Engineer: An isoleucine ringed by binder side chains marks this site on a STAS domain-containing protein from Cerasicoccus.

The target sequence is MKLNIDSIELSNGRITCFLNGVLDTNTSLQFDEYIHTRLSPKVKAVALDLKDLNYISSAGLRSFAKLRREMTSRGGQLVFANLSPQVEKVFDIVKAIPLREVFSSTAEMDAYLKNVQEGV

The starting 72-residue minibinder is SSDEEEREELIEELARLVERLLRAQGVGGPGLFEFIKEELEDYFVDAPLEEIRKEVEEYRKMVKEEEKEEAQ

In silico complex, binder last:
């Protein structure tokens, strides 16, 4: 299984990416390129829906950490939603590394991002 | 200073513990330890040593529990 990525770009500077498959050494490069081509200066929030992400490697974690640093540097947000139980265990293990703003549903994620963007 | 040496030792131990747990979940690959260590150094840059010590102890417990499950 490889990686398929779909995204929805909203007018408020939000991109939601839906990751389907696995993040290994090769597909993490694919993810990095996909994000790079879509991360224009106007993007203020990236949401990663991980419902269909079945596996993440160290390369995938590095890709997420890199994206977080970029979003932080631009004053924006990186958020995650719908983690599978296995991926959730990985995120729990790396909680000392700041991969933050994990939500159990898309509705919670949307509410959070709406409040952050409106309250600035 | 001795606080700087202890901080480095604690972060290296924490990185080893995190790496061990990640590998138990099937997360591996080249440079995993170095990635974890770099992220932990950044995360704890201004943290008191006691906070780092508490995290190390929590992760030691998690690794011990993981090792018990693997032995079963």

Analyst: All structures here are computer models, and each effect on binding is predicted by scoring them, not measured.

Engineer: What does G28S+E55W do?

Analyst: It ranks far higher and becomes the parent sequence. On helix 3, Glu55 has no stable target partner, whereas Trp55 lies against target Lys95 and Ala96. Loop residue Ser28 adds a backbone-to-backbone hydrogen bond with target Ser58, and binder Glu58 gains a salt bridge to Lys95. The broad indole plausibly covers nonpolar surface, though either mutation could be responsible.

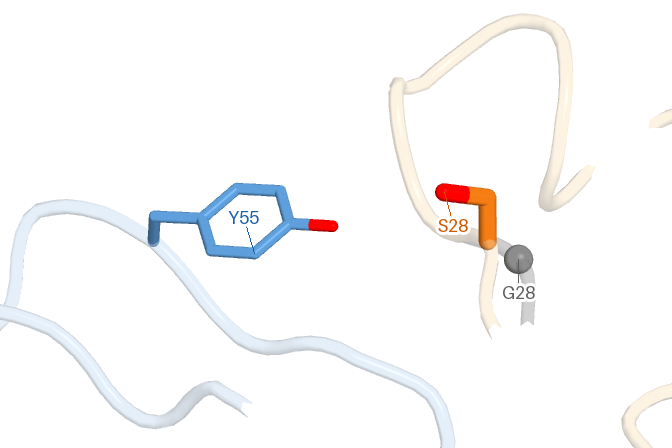
G28S is shown near target Tyr55, with the old side chain gray, the new one orange and target residues blue. Dashes in these pictures mark polar contacts in a single prediction; the description keeps to bonds found in a majority of the models.

Engineer: And V18I+G26H?

Analyst: It ranks higher and is carried forward. Ile18 on helix 1 grazes target Val94 as well as Ile93, while loop residue His26 keeps glycine's backbone hydrogen bond to target Tyr55. These small differences leave the gain unexplained.

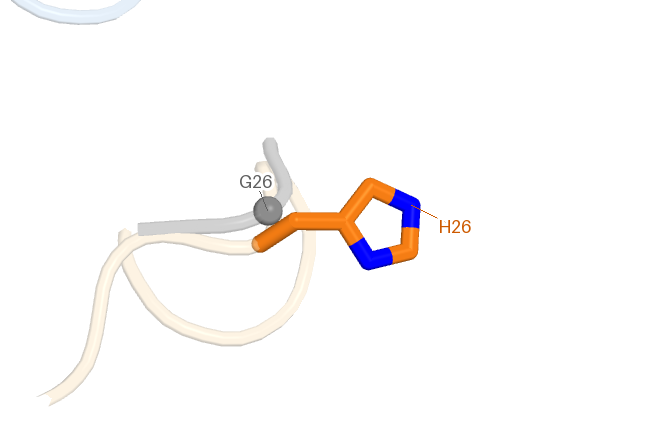
G26H is shown, with no target residue near enough to draw.

Engineer: How about L21V+G29A+E39M?

Analyst: It ranks far lower, and the binder cannot be placed reliably. In the parent sequence, Leu21 contacts target Ile93, Gly29 skims target Ser58, and Glu39 on helix 2 pairs with target Arg69. Shortening the leucine or removing the charge could each hurt.

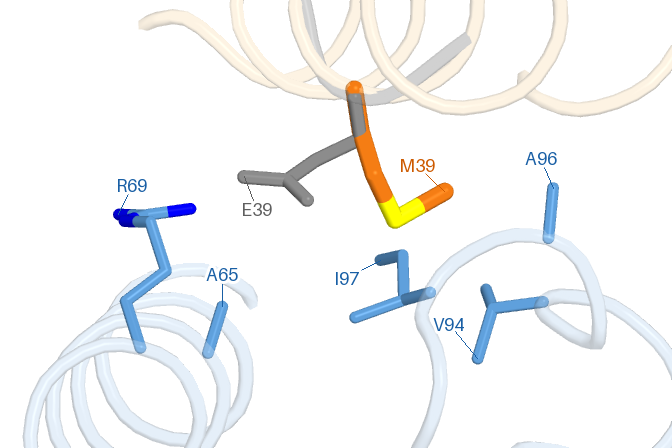
E39M is overlaid on the earlier pose near target Arg69 and Ile97.

Engineer: What comes of G29L+F35S+E58L?

Analyst: It is far inferior by the score, again without a dependable pose. Serine removes the helix 2 ring that covers target Leu61, Arg62, Ala65 and Ile97, and Leu58 cannot form a salt bridge with target Lys95. Replacing Gly29 may also restrict the loop.

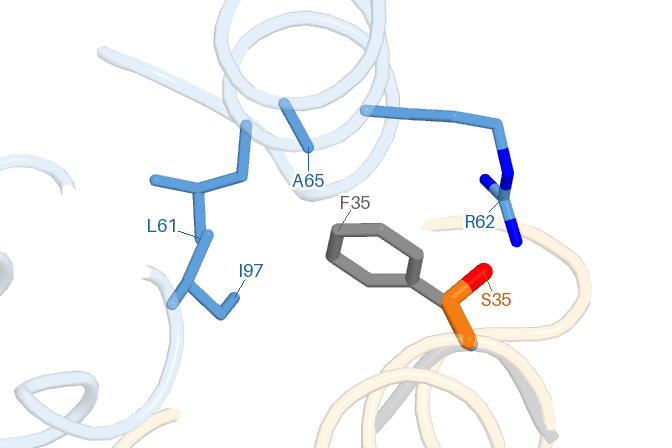
F35S is overlaid on the earlier pose near target Leu61, Arg62, Ala65 and Ile97.

Engineer: And F35W+Y59H?

Analyst: This trial ranks lower. Trp35 retains target Leu61 and Arg62 but loses Ala65 and Ile97. On helix 3, His59 preserves tyrosine's hydrogen bond to the target Ile93 backbone, but the smaller ring no longer rests on target Lys95.

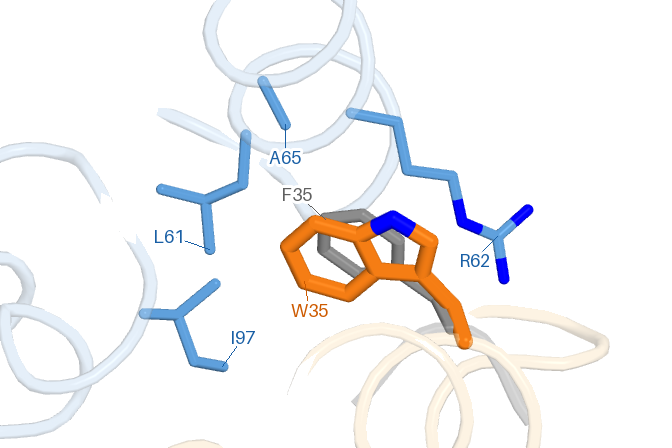
F35W is shown with target Leu61, Arg62, Ala65 and Ile97.

Engineer: What about Y43F+Y59F?

Analyst: It ranks far lower. Phe43 on helix 2 extends its contact from target Ala96 to Pro98 and Arg100. Phe59, lacking the hydroxyl, loses the bond to target Ile93, along with the Lys95 packing, which seems the likelier cost.

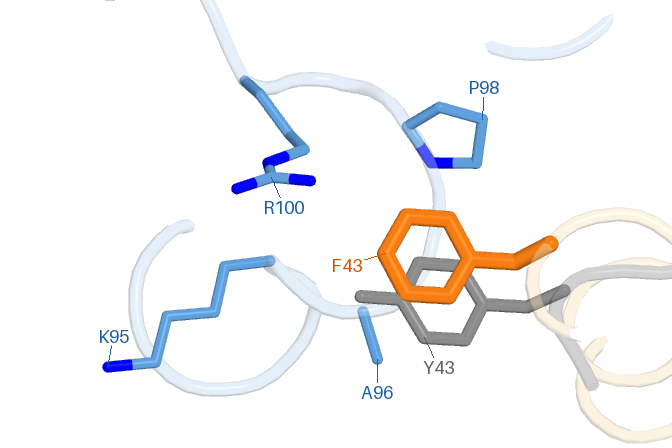
Y43F is shown with target Ala96, Pro98 and Arg100.

Engineer: How does S28G+Y59K fare?

Analyst: By the score, it is far inferior. Gly28 gives up the extra backbone bond to target Ser58. Lys59 still bonds to target Ile93 but leaves target Lys95, whose like charge may repel it.

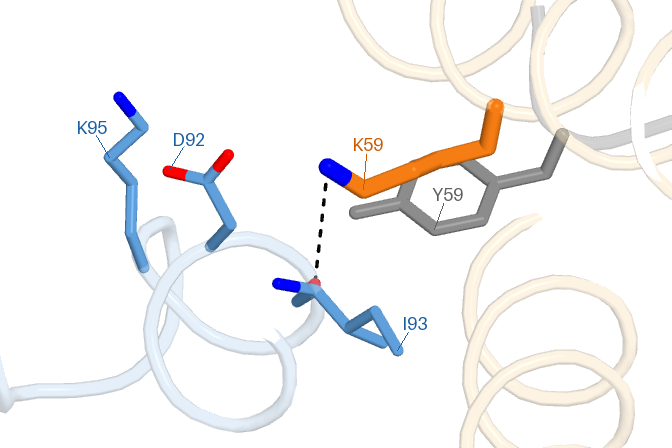
Y59K is shown with target Asp92, Ile93 and Lys95.

Engineer: And L17S+W55E?

Analyst: It ranks far lower. Restoring Glu55 removes the packing against target Lys95 and Ala96, consistent with a useful tryptophan. Binder position 17 has no lasting target contact either way, but serine there might destabilize helix 1.

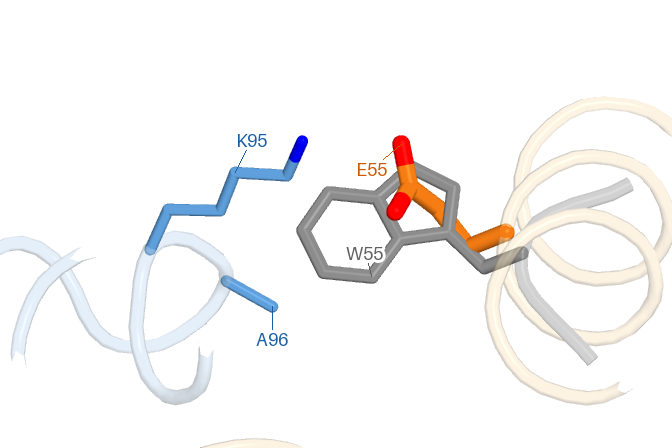
W55E is shown with target Lys95 and Ala96.

Engineer: What happens with L21F+L22E+Y43F?

Analyst: It ranks far lower, with no trustworthy placement. Binder Leu22 normally sits against target Ile93 and Val94, where burying a carboxylate is probably costly. The mutations at 21, beside target Ile93, and 43, beside target Ala96, may contribute.

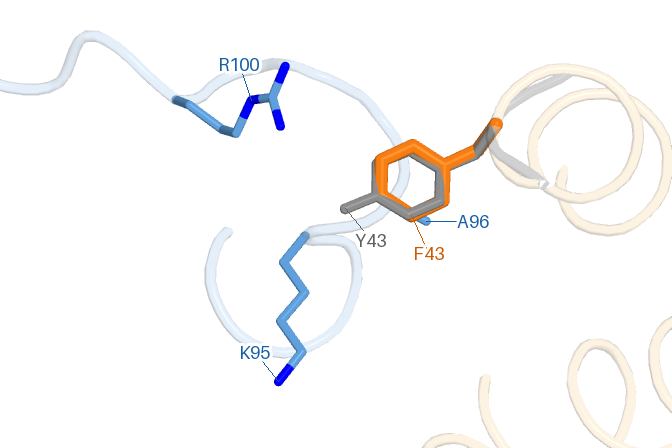
Y43F is overlaid on the earlier pose near target Lys95, Ala96 and Arg100.

Engineer: And H26F+F35H+Y43K?

Analyst: That is far inferior by the score. Phe26 keeps the backbone bond to target Tyr55, and Lys43 still meets target Ala96. His35 retains only target Arg62, suggesting that a small polar ring suits this largely nonpolar patch poorly.

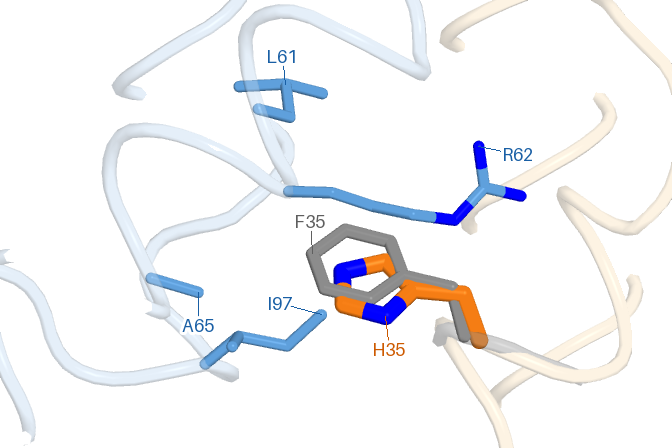
F35H is shown with target Leu61, Arg62, Ala65 and Ile97.

Engineer: How about H26S+F35Y?

Analyst: It ranks far lower. Ser26 maintains the bond to target Tyr55, but Tyr35 loses target Ala65 and Ile97. Binder Ser28 and Gly31 each lose a backbone bond, so the loop may shift.

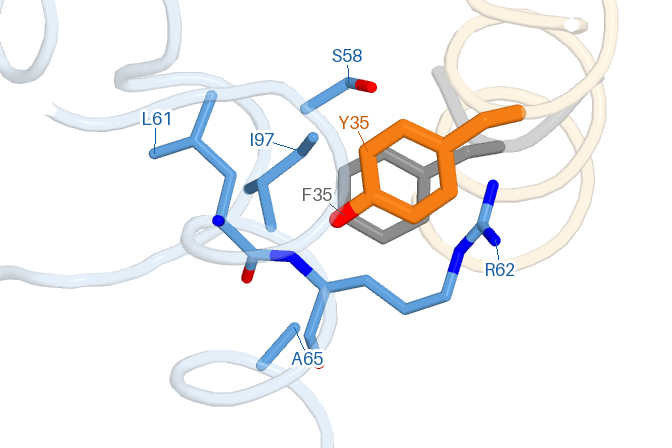
F35Y is shown with target Ser58, Leu61, Arg62, Ala65 and Ile97.

Engineer: What does L22F+E58Y do?

Analyst: The pair ranks far lower. Phe22 adds target Leu61 and Val90 to leucine's contacts, while Tyr58 forfeits the salt bridge with target Lys95. The missing charge or crowding by Phe22 may outweigh the added packing.

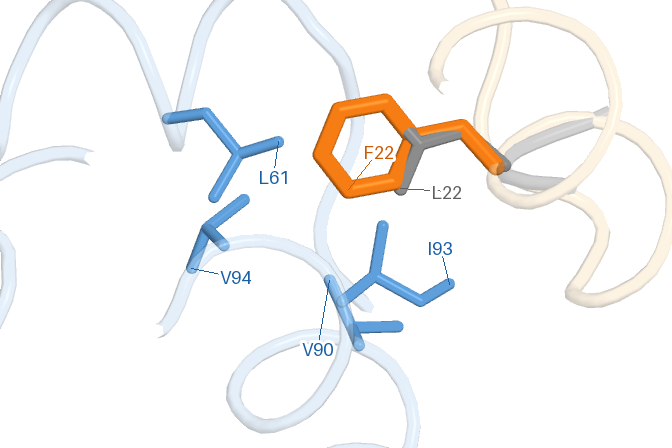
L22F is shown with target Leu61, Val90, Ile93 and Val94.

Engineer: And F35W+Y43E+F44Y?

Analyst: It is superior by the score and becomes the parent sequence. On helix 2, Phe44 has no persistent target contact, but Tyr44 touches target Ala96 and hydrogen-bonds to its backbone. Glu43 trades Ala96 for target Pro98, and Trp35 holds only target Leu61 and Arg62. Since F35W also appears in a lower-ranking trial, the new hydroxyl is an attractive explanation, though it is not isolated.

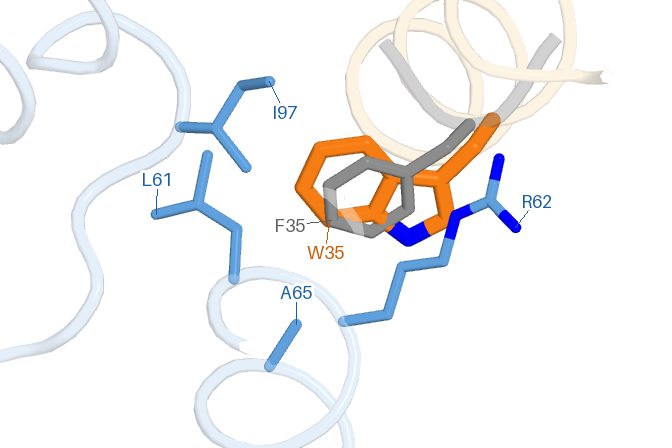
F35W is shown with target Leu61, Arg62, Ala65 and Ile97.

Engineer: What about I18L+L21I+P30S?

Analyst: It ranks lower. Leu18 goes from glancing contact to packing against target Ile93 and Ile97, Ile21 stays on Ile93, and Ser30 keeps proline's backbone bond to target Arg62. Binder Leu22 loses target Leu61, but the contacts offer no clear cause.

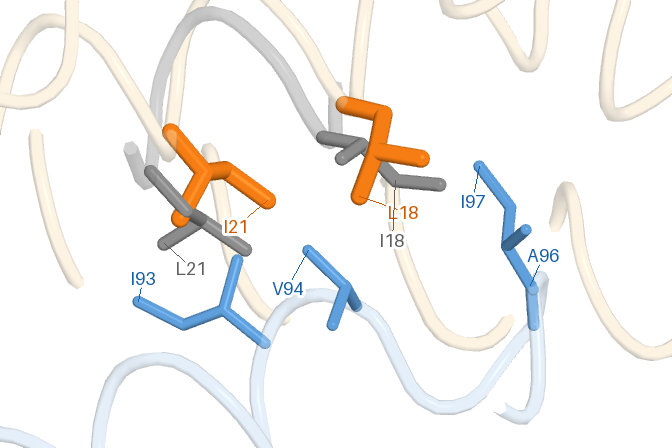
I18L+L21I is shown with target Ile93, Val94, Ala96 and Ile97.

Engineer: How does W35Y+W55L fare?

Analyst: It is far inferior by the score. Tyr35 exchanges target Leu61 for Ala65. Leu55 loses target Lys95 and Ala96, perhaps lacking the indole's reach, and binder Tyr59 loses a bond to the Lys95 backbone.

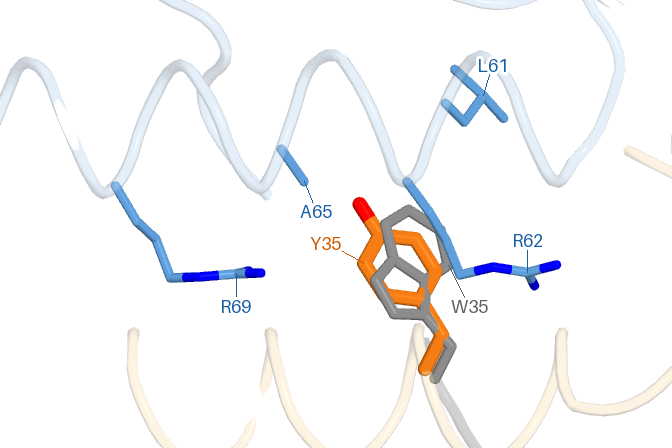
W35Y is shown with target Leu61, Arg62, Ala65 and Arg69.

Engineer: And E39P+W55Y?

Analyst: It ranks far lower. Pro39 still touches target Ile97 but loses the salt bridges to target Arg68 and Arg69, and may distort helix 2. The binder's new Tyr55 reaches target Ala96 but not Lys95.

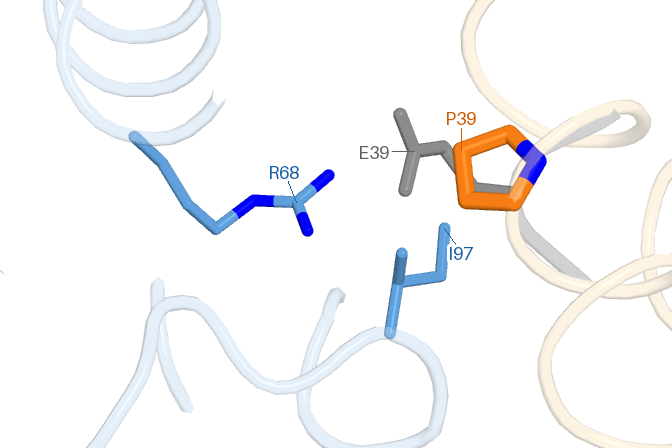
E39P is shown near target Arg68 and Ile97, with the old binder overlaid on the new pose.

Engineer: What comes of E43Q+W55I?

Analyst: It ranks lower. Gln43 only brushes target Ala96 and Pro98, where glutamate rests against the proline. Ile55 loses target Lys95 and scarcely reaches Ala96, again suggesting that this spot needs a large side chain.

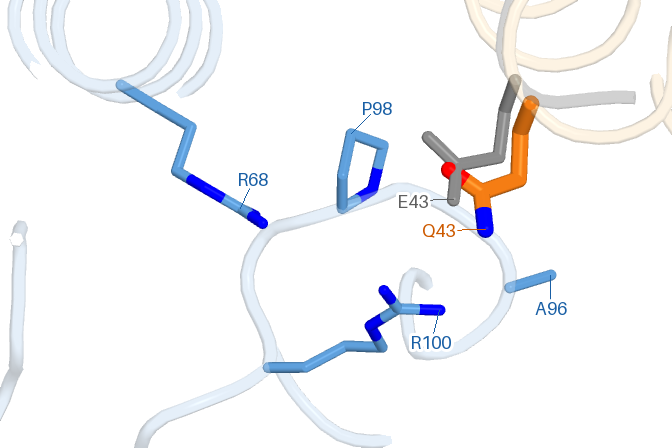
E43Q is shown with target Arg68, Ala96, Pro98 and Arg100.

Engineer: Which design is best overall?

Analyst: The one carrying V18I+G26H+G28S+F35W+Y43E+F44Y+E55W, which ranks far higher than the start.

Its sequence is SSDEEEREELIEELARLIERLLRAQHVSGPGLFEWIKEELEDEYVDAPLEEIRKWVEEYRKMVKEEEKEEAQ

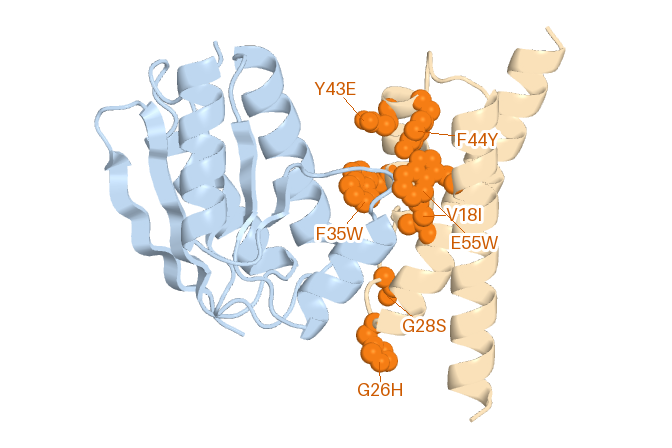
The final complex shows the target in pale blue and the binder in pale orange, with side chains that differ from the start as orange spheres.

Engineer: So what does this target want from a binder?

Analyst: The predictions favor nonpolar cover and backbone hydrogen bonds along target residues 93 to 97. Binder Leu21 and Leu22 cover target Ile93, Trp55 spans target Lys95 and Ala96, and Tyr44 and Tyr59 offer hydroxyls to the target backbone. They also favor phenylalanine or tryptophan at binder position 35 against target Leu61 and Arg62, and a loop whose backbone bonds to target Tyr55, Ser58 and Arg62. Binder glutamates complete the fit, with Glu39 facing target Arg68 and Arg69, and Glu58 facing target Lys95.

They disfavor smaller side chains at binder position 55, replacing Tyr59, a charge or ring at 22, serine, histidine or tyrosine at 35, and removing either of those glutamates. Because every trial combines mutations, each of these preferences remains an inference.